# Reshaping a nanobody against a Sphingomonas ferredoxin subunit

The nanobody covered a patch of strands and loops where acidic side chains lay beside aromatic and aliphatic ones. This surface belonged to the ferredoxin subunit of a nitrite reductase or ring-hydroxylating dioxygenase from Sphingomonas sp. YR710. All structures and binding outcomes described here were computed, not measured.

Target sequence: MIPWSAGTVSERPEAIDEHVSLVPIGIAGRPFGCPGTGRVMTFTRVCGIDDVGPLGKNSFYLMDVGIEVLILRDRQGVMRAFEGVCPHEDYPLVEGHFDGSTITCAAHGWIIDGITGKGVSPASCRIAAYPLKVEGGDIFVDFDNQLEN

Starting nanobody: QVQLVESGGGSVQAGGSLRLSCAASGSLSSVNYMGWFRQAPGKEREGVAALRLRSDRTYYANSVKGRFTVSLDNAKNTVYLQMNSLKPEDTALYYCAATVRLRRGGGWAEYEFYWGQGTQVTVSA

Residues are numbered sequentially along each chain, and all substitutions were in the nanobody. At the outset, its CDR1 and CDR2 met target Tyr61, Met63 and Glu68, while CDR3 reached from target Val65 and Gly66 to Glu83, Asp90 and Gln146. Each step was compared with the current lead, initially the starting design.

## Step 1: R57K

R57K, in CDR2, gave neither a better nor a poorer predicted binder. Arg57 had rested against target Val9, whereas lysine kept the positive charge but found no lasting partner. That contact appeared dispensable, and the starting design remained the lead.

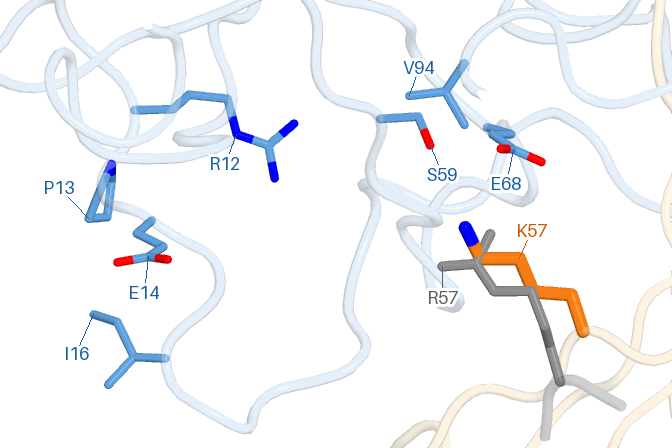
R57K is shown near target Ser59, Glu68 and Val94, with the old side chain gray, the new one orange and target residues blue. Only one of the repeated predictions is pictured each time, with dashes for its possible hydrogen bonds; the description keeps to bonds found in a majority of the models.

## Step 2: N32Q and F113E

Combining N32Q and F113E produced a poorer predicted binder. In CDR1, glutamine preserved the hydrogen bond from Asn32 to target Asp90. In CDR3, Phe113 had lain against target Val65 and Gly66, but glutamate only grazed the valine. A charge probably suited this nonpolar spot badly, although neither substitution was tested alone.

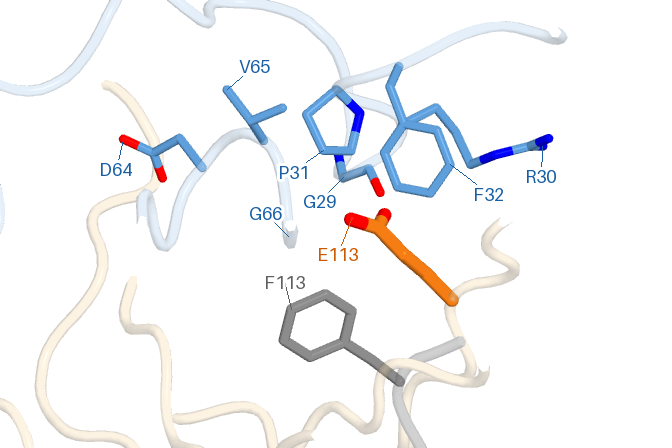
F113E is shown with target Asp64, Val65 and Gly66.

## Step 3: A50G and G107V

With A50G and G107V, the nanobody was a much poorer predicted binder and could not be placed reliably on the target. Ala50 had nestled against target Tyr61 and Met63, and Gly107 had skimmed the target around Arg126. Removing a methyl group or crowding the CDR3 loop could each have contributed.

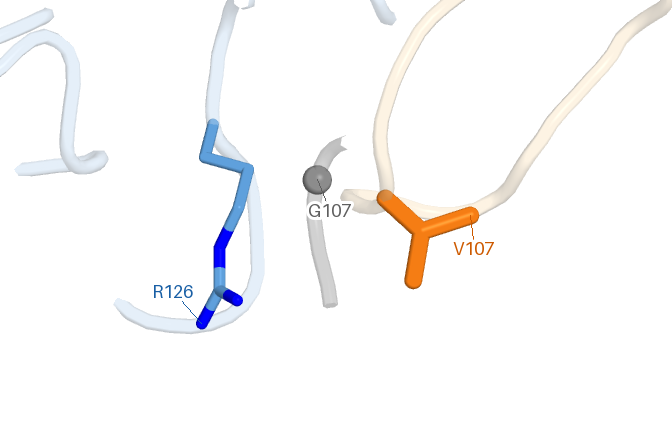
G107V is shown beside target Arg126.

## Step 4: F113I

F113I alone made a poorer predicted binder. Isoleucine retained contact with target Gly66 but lost Val65. The nanobody also moved, breaking hydrogen bonds from its Asn32 and Gly47 to target Asp90 and Asp64, respectively. Hydrophobicity was apparently not enough here: the flat phenyl ring seemed to fit better than a branched chain.

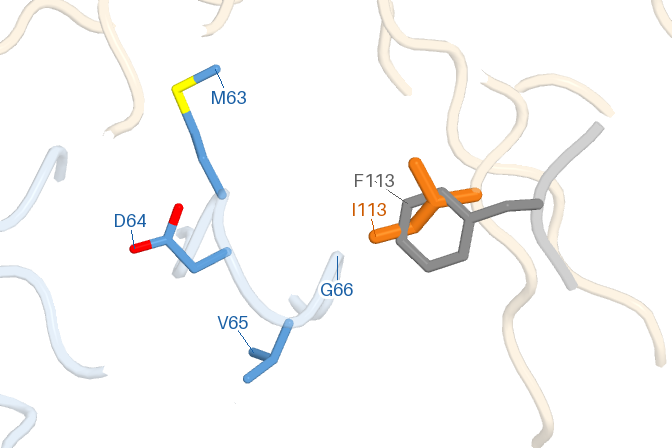
F113I is shown with target Met63, Asp64, Val65 and Gly66.

## Step 5: Y33H and S55G

Y33H with S55G yielded a better predicted binder, which became the current lead. The smaller histidine ring did what tyrosine had done, contacting target Tyr61 and hydrogen-bonding to target Glu68. Position 55 had no persistent partner before or after.

The gains appeared nearby as the nanobody resettled. Its Arg52 added a salt bridge to target Glu95, and its Arg54 reached target Tyr91 and the Glu89 backbone, though Asn32 lost its hydrogen bond. A smaller ring or a more flexible CDR2 may have allowed this adjustment.

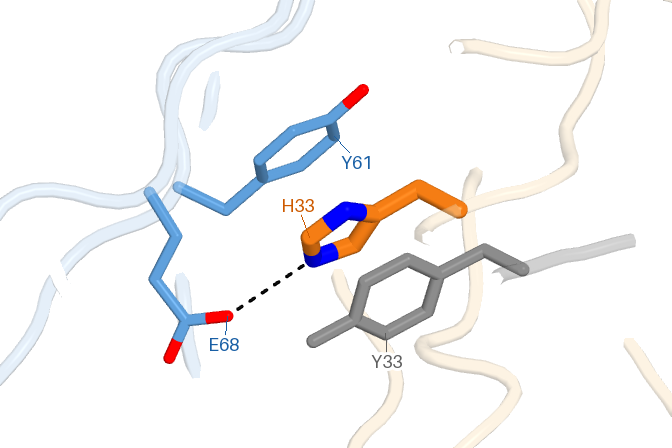
Y33H is shown with target Tyr61 and Glu68.

## Step 6: T99Y and R101Y

A much poorer predicted binder resulted from T99Y and R101Y in CDR3. Position 99 traded a hydrogen bond to target Tyr61 for one to the target Gly66 backbone. Tyr101 still lay against target Val85 but could not replace the arginine's salt bridges to target Glu83 and Asp90. Losing a positive charge at this acidic patch was a plausible cause, though bulk at position 99 may also have mattered.

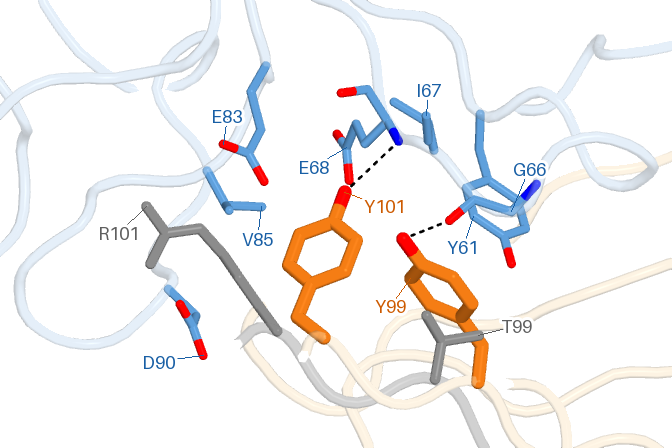
R101Y and T99Y are shown with target Tyr61, Gly66, Glu83, Val85 and Asp90.

## Step 7: R52K, R103G, Y111W and F113W

Together, R52K, R103G, Y111W and F113W made a much poorer predicted binder, with no trustworthy model of the complex. In the lead, Arg52 paired with target Glu68 and Glu95, Arg103 leaned on target Pro87, and Tyr111 and Phe113 covered the target from Val65 to Ile67. Larger rings may have crowded that stretch, but no single substitution could be blamed.

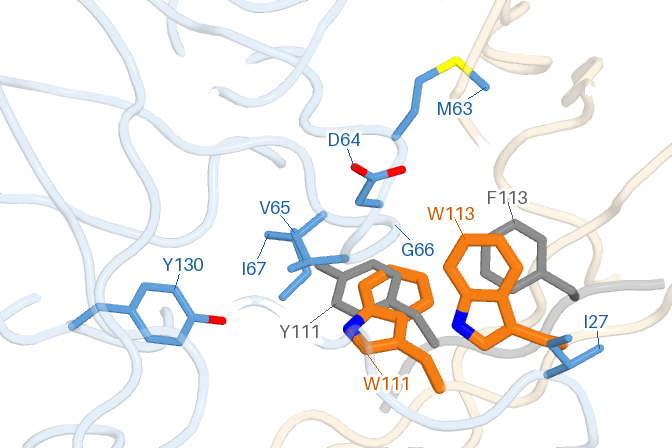
F113W and Y111W are shown with target Val65, Gly66 and Ile67.

## Step 8: W108L

The CDR3 substitution W108L gave a better predicted binder and was carried forward. Tryptophan had pressed against target Pro35 and Gln146, while leucine merely brushed Gln146. These reduced contacts did not explain the gain, though shedding the bulky indole may have let the nanobody sit more comfortably.

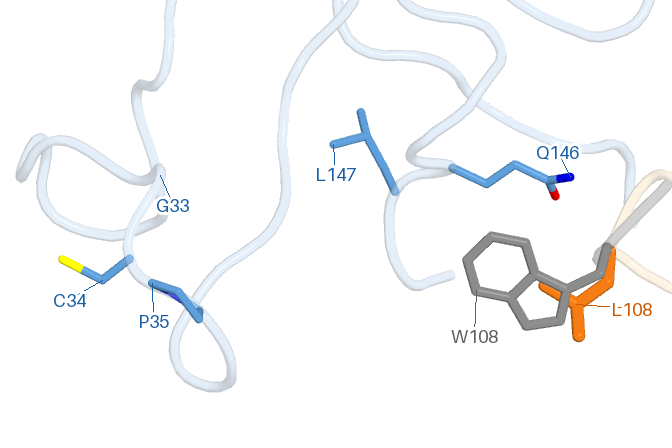
W108L is shown with target Pro35 and Gln146.

## Step 9: N32F, A50Y, T99I and G107R

The variant carrying N32F, A50Y, T99I and G107R was a much poorer predicted binder whose placement remained uncertain. Each substitution added bulk where a small residue had approached the target. Tyrosine may not have fitted where Ala50 met target Tyr61 and Met63, and isoleucine lacked the hydroxyl with which Thr99 had bonded to target Tyr61. The individual effects were unresolved.

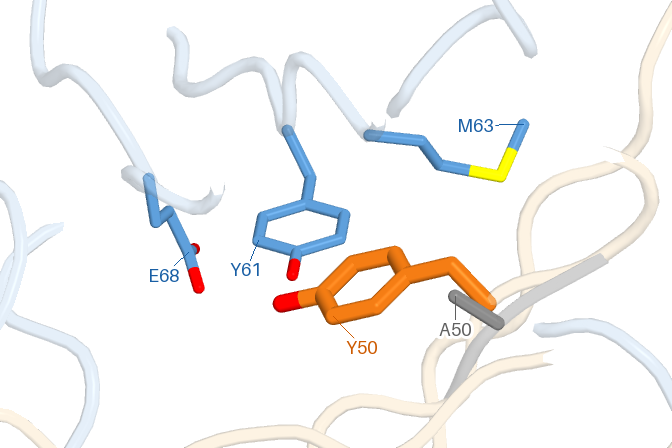
A50Y is shown with target Tyr61, Met63 and Glu68, with the variant laid onto the earlier design's pose.

## Step 10: G106N

G106N left the nanobody a poorer predicted binder. Gly106 had only skirted target Arg126, and now the backbones of both Asn106 and Gly107 hydrogen-bonded to it. However, the nanobody shifted and its Thr99 came away from target Gly66. The new bonds may not have repaid the loss of glycine's backbone freedom.

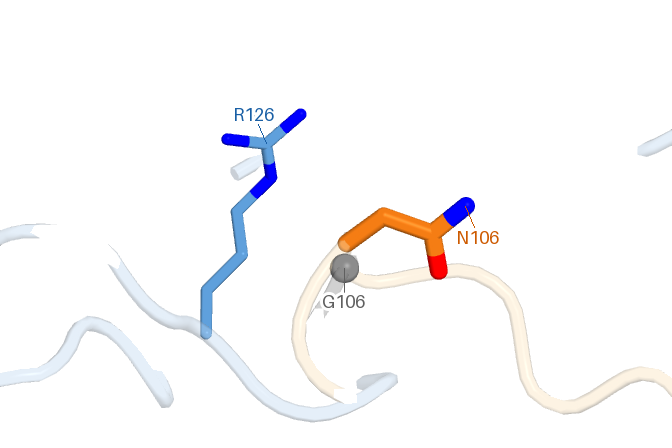
G106N is shown beside target Arg126.

## Step 11: D56P, Y59R, G106W and G107F

Introducing D56P, Y59R, G106W and G107F gave a poorer predicted binder. Position 56 lost a faint contact, and Arg59 stayed against target Tyr61 while adding a bond to its backbone. Trp106 hardly engaged the target, whereas Phe107 lay against target Arg126. Meanwhile, the nanobody's Gly105 lost its backbone bond to that arginine, and Arg103 replaced Arg104 as a partner of target Asp90. Replacing the glycines may have distorted CDR3.

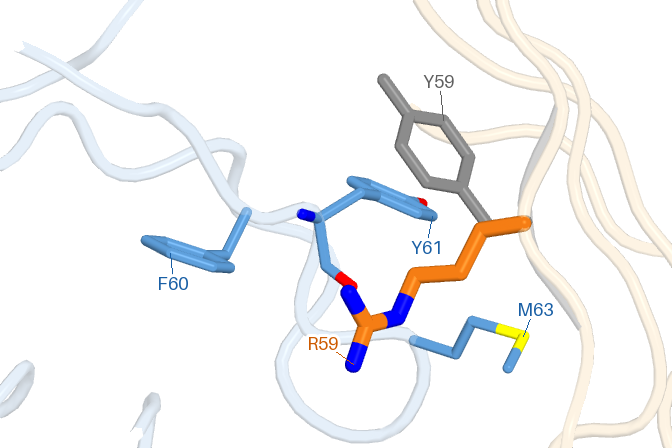
Y59R is shown with target Phe60, Tyr61 and Met63, with the old binder laid onto the new pose.

## Step 12: A50G and R57K

Pairing A50G with R57K made a poorer predicted binder. Without the alanine methyl group, position 50 lost target Tyr61 and scarcely reached target Met63. Position 57 made only glancing contacts either way. Because R57K had been neutral in the starting design, A50G was the likelier cause.

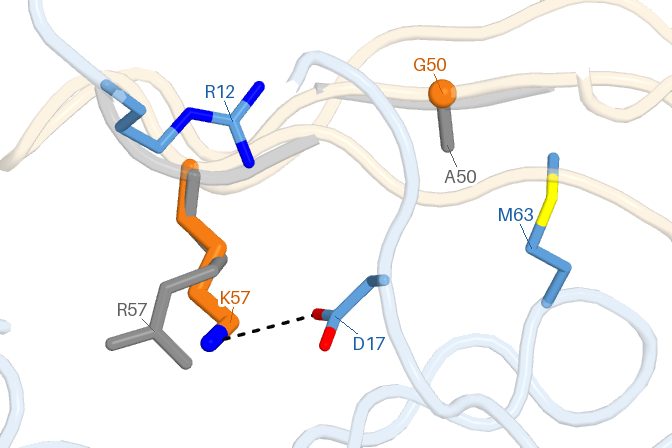
R57K and A50G are shown with target Arg12, Asp17 and Met63, with the old binder laid onto the new pose.

## Step 13: R52Q, L108F, A109S and Y111T

R52Q, L108F, A109S and Y111T produced a better predicted binder, and all passed into the current lead. Gln52 gave up the arginine's salt bridges but hydrogen-bonded to target Glu68 and stayed against target Pro92. Phe108 settled against target Phe32 and Gln146, and Ser109 preserved the backbone bond to Gln146. Tyr111 had contacted target Ile67 and Glu83; the shorter threonine instead bonded to the target Gly66 backbone.

The nanobody's Arg57 also gained contacts with target Ser59 and Val94. A closer overall fit may have outweighed the lost charge pairs, but the credit belonged to the set as a whole.

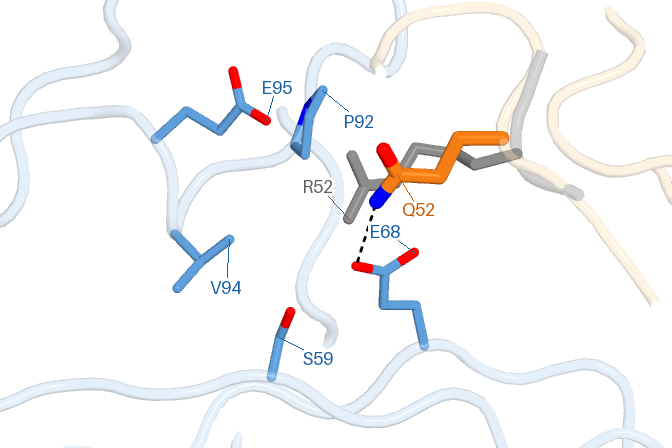
R52Q is shown with target Glu68, Pro92 and Glu95.

## Step 14: R54I, Y59I, G107K and F113H

The combination of R54I, Y59I, G107K and F113H was a much poorer predicted binder. Hydrogen bonds disappeared from position 54 to the target Glu89 backbone, from 59 to target Glu68, and from 107 to target Gln146. His113 only brushed the surface that phenylalanine had covered. The nanobody's Gln52 also let go of target Glu68, and a new salt bridge to it from Arg57 apparently could not compensate.

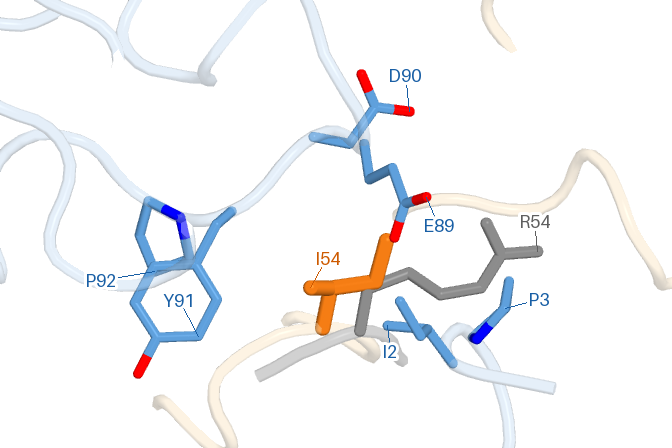
R54I is shown with target Glu89, Asp90 and Tyr91, with the old binder laid onto the new pose.

## Step 15: R54E

R54E gave a comparable predicted binder, leaving the lead unchanged. Glutamate kept contact with target Asp90 but lost target Tyr91 and the Glu89 backbone. The nanobody's Arg57 gained a salt bridge to target Glu95, perhaps offsetting those losses. Even beside acidic residues, position 54 did not seem to need a positive charge.

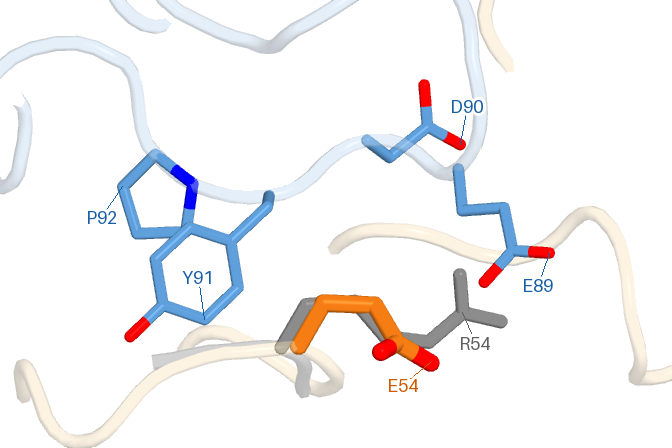
R54E is shown with target Glu89, Asp90, Tyr91 and Pro92.

## What the predictions favored

The best design came from step 13 and carried Y33H, R52Q, S55G, W108F, A109S and Y111T relative to the start. It was a much better predicted binder than the starting nanobody, with a confidently modelled interface.

Final nanobody: QVQLVESGGGSVQAGGSLRLSCAASGSLSSVNHMGWFRQAPGKEREGVAALQLRGDRTYYANSVKGRFTVSLDNAKNTVYLQMNSLKPEDTALYYCAATVRLRRGGGFSETEFYWGQGTQVTVSA

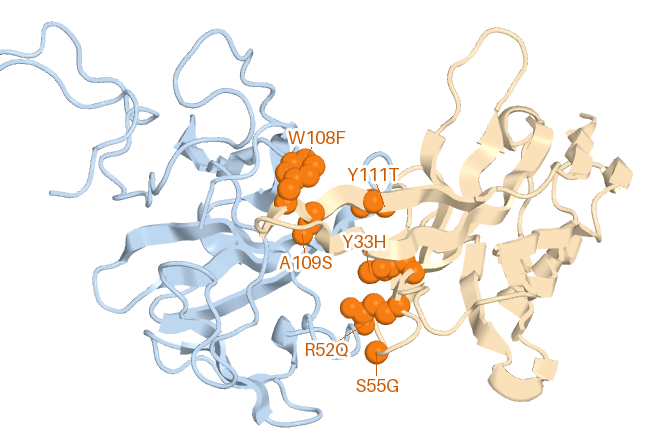
The final complex is shown with the target pale blue, the binder pale orange and side chains that differ from the start as orange spheres.

Around target Tyr61, Met63 and Glu68, the predictions favored a compact alanine at nanobody position 50, surrounded by the hydrogen-bonding side chains of His33, Gln52 and Tyr59. Target Val65 and Gly66 were best served by Phe113, with Thr111 bonding to the backbone alongside. The acidic patch of target Glu83 and Asp90 was matched by the nanobody's Arg101 and Arg103, although neither was tested alone. Near target Phe32 and Gln146, position 108 favored a hydrophobic residue smaller than tryptophan.

Nanobody positions 54 and 57 each tolerated a substitution. By contrast, every variant that replaced Ala50, Gly106, Gly107 or Phe113 was a poorer predicted binder, often with other substitutions present. The predictions therefore favored preserving these residues and avoiding extra bulk in the glycine-rich part of CDR3, even where it added contacts.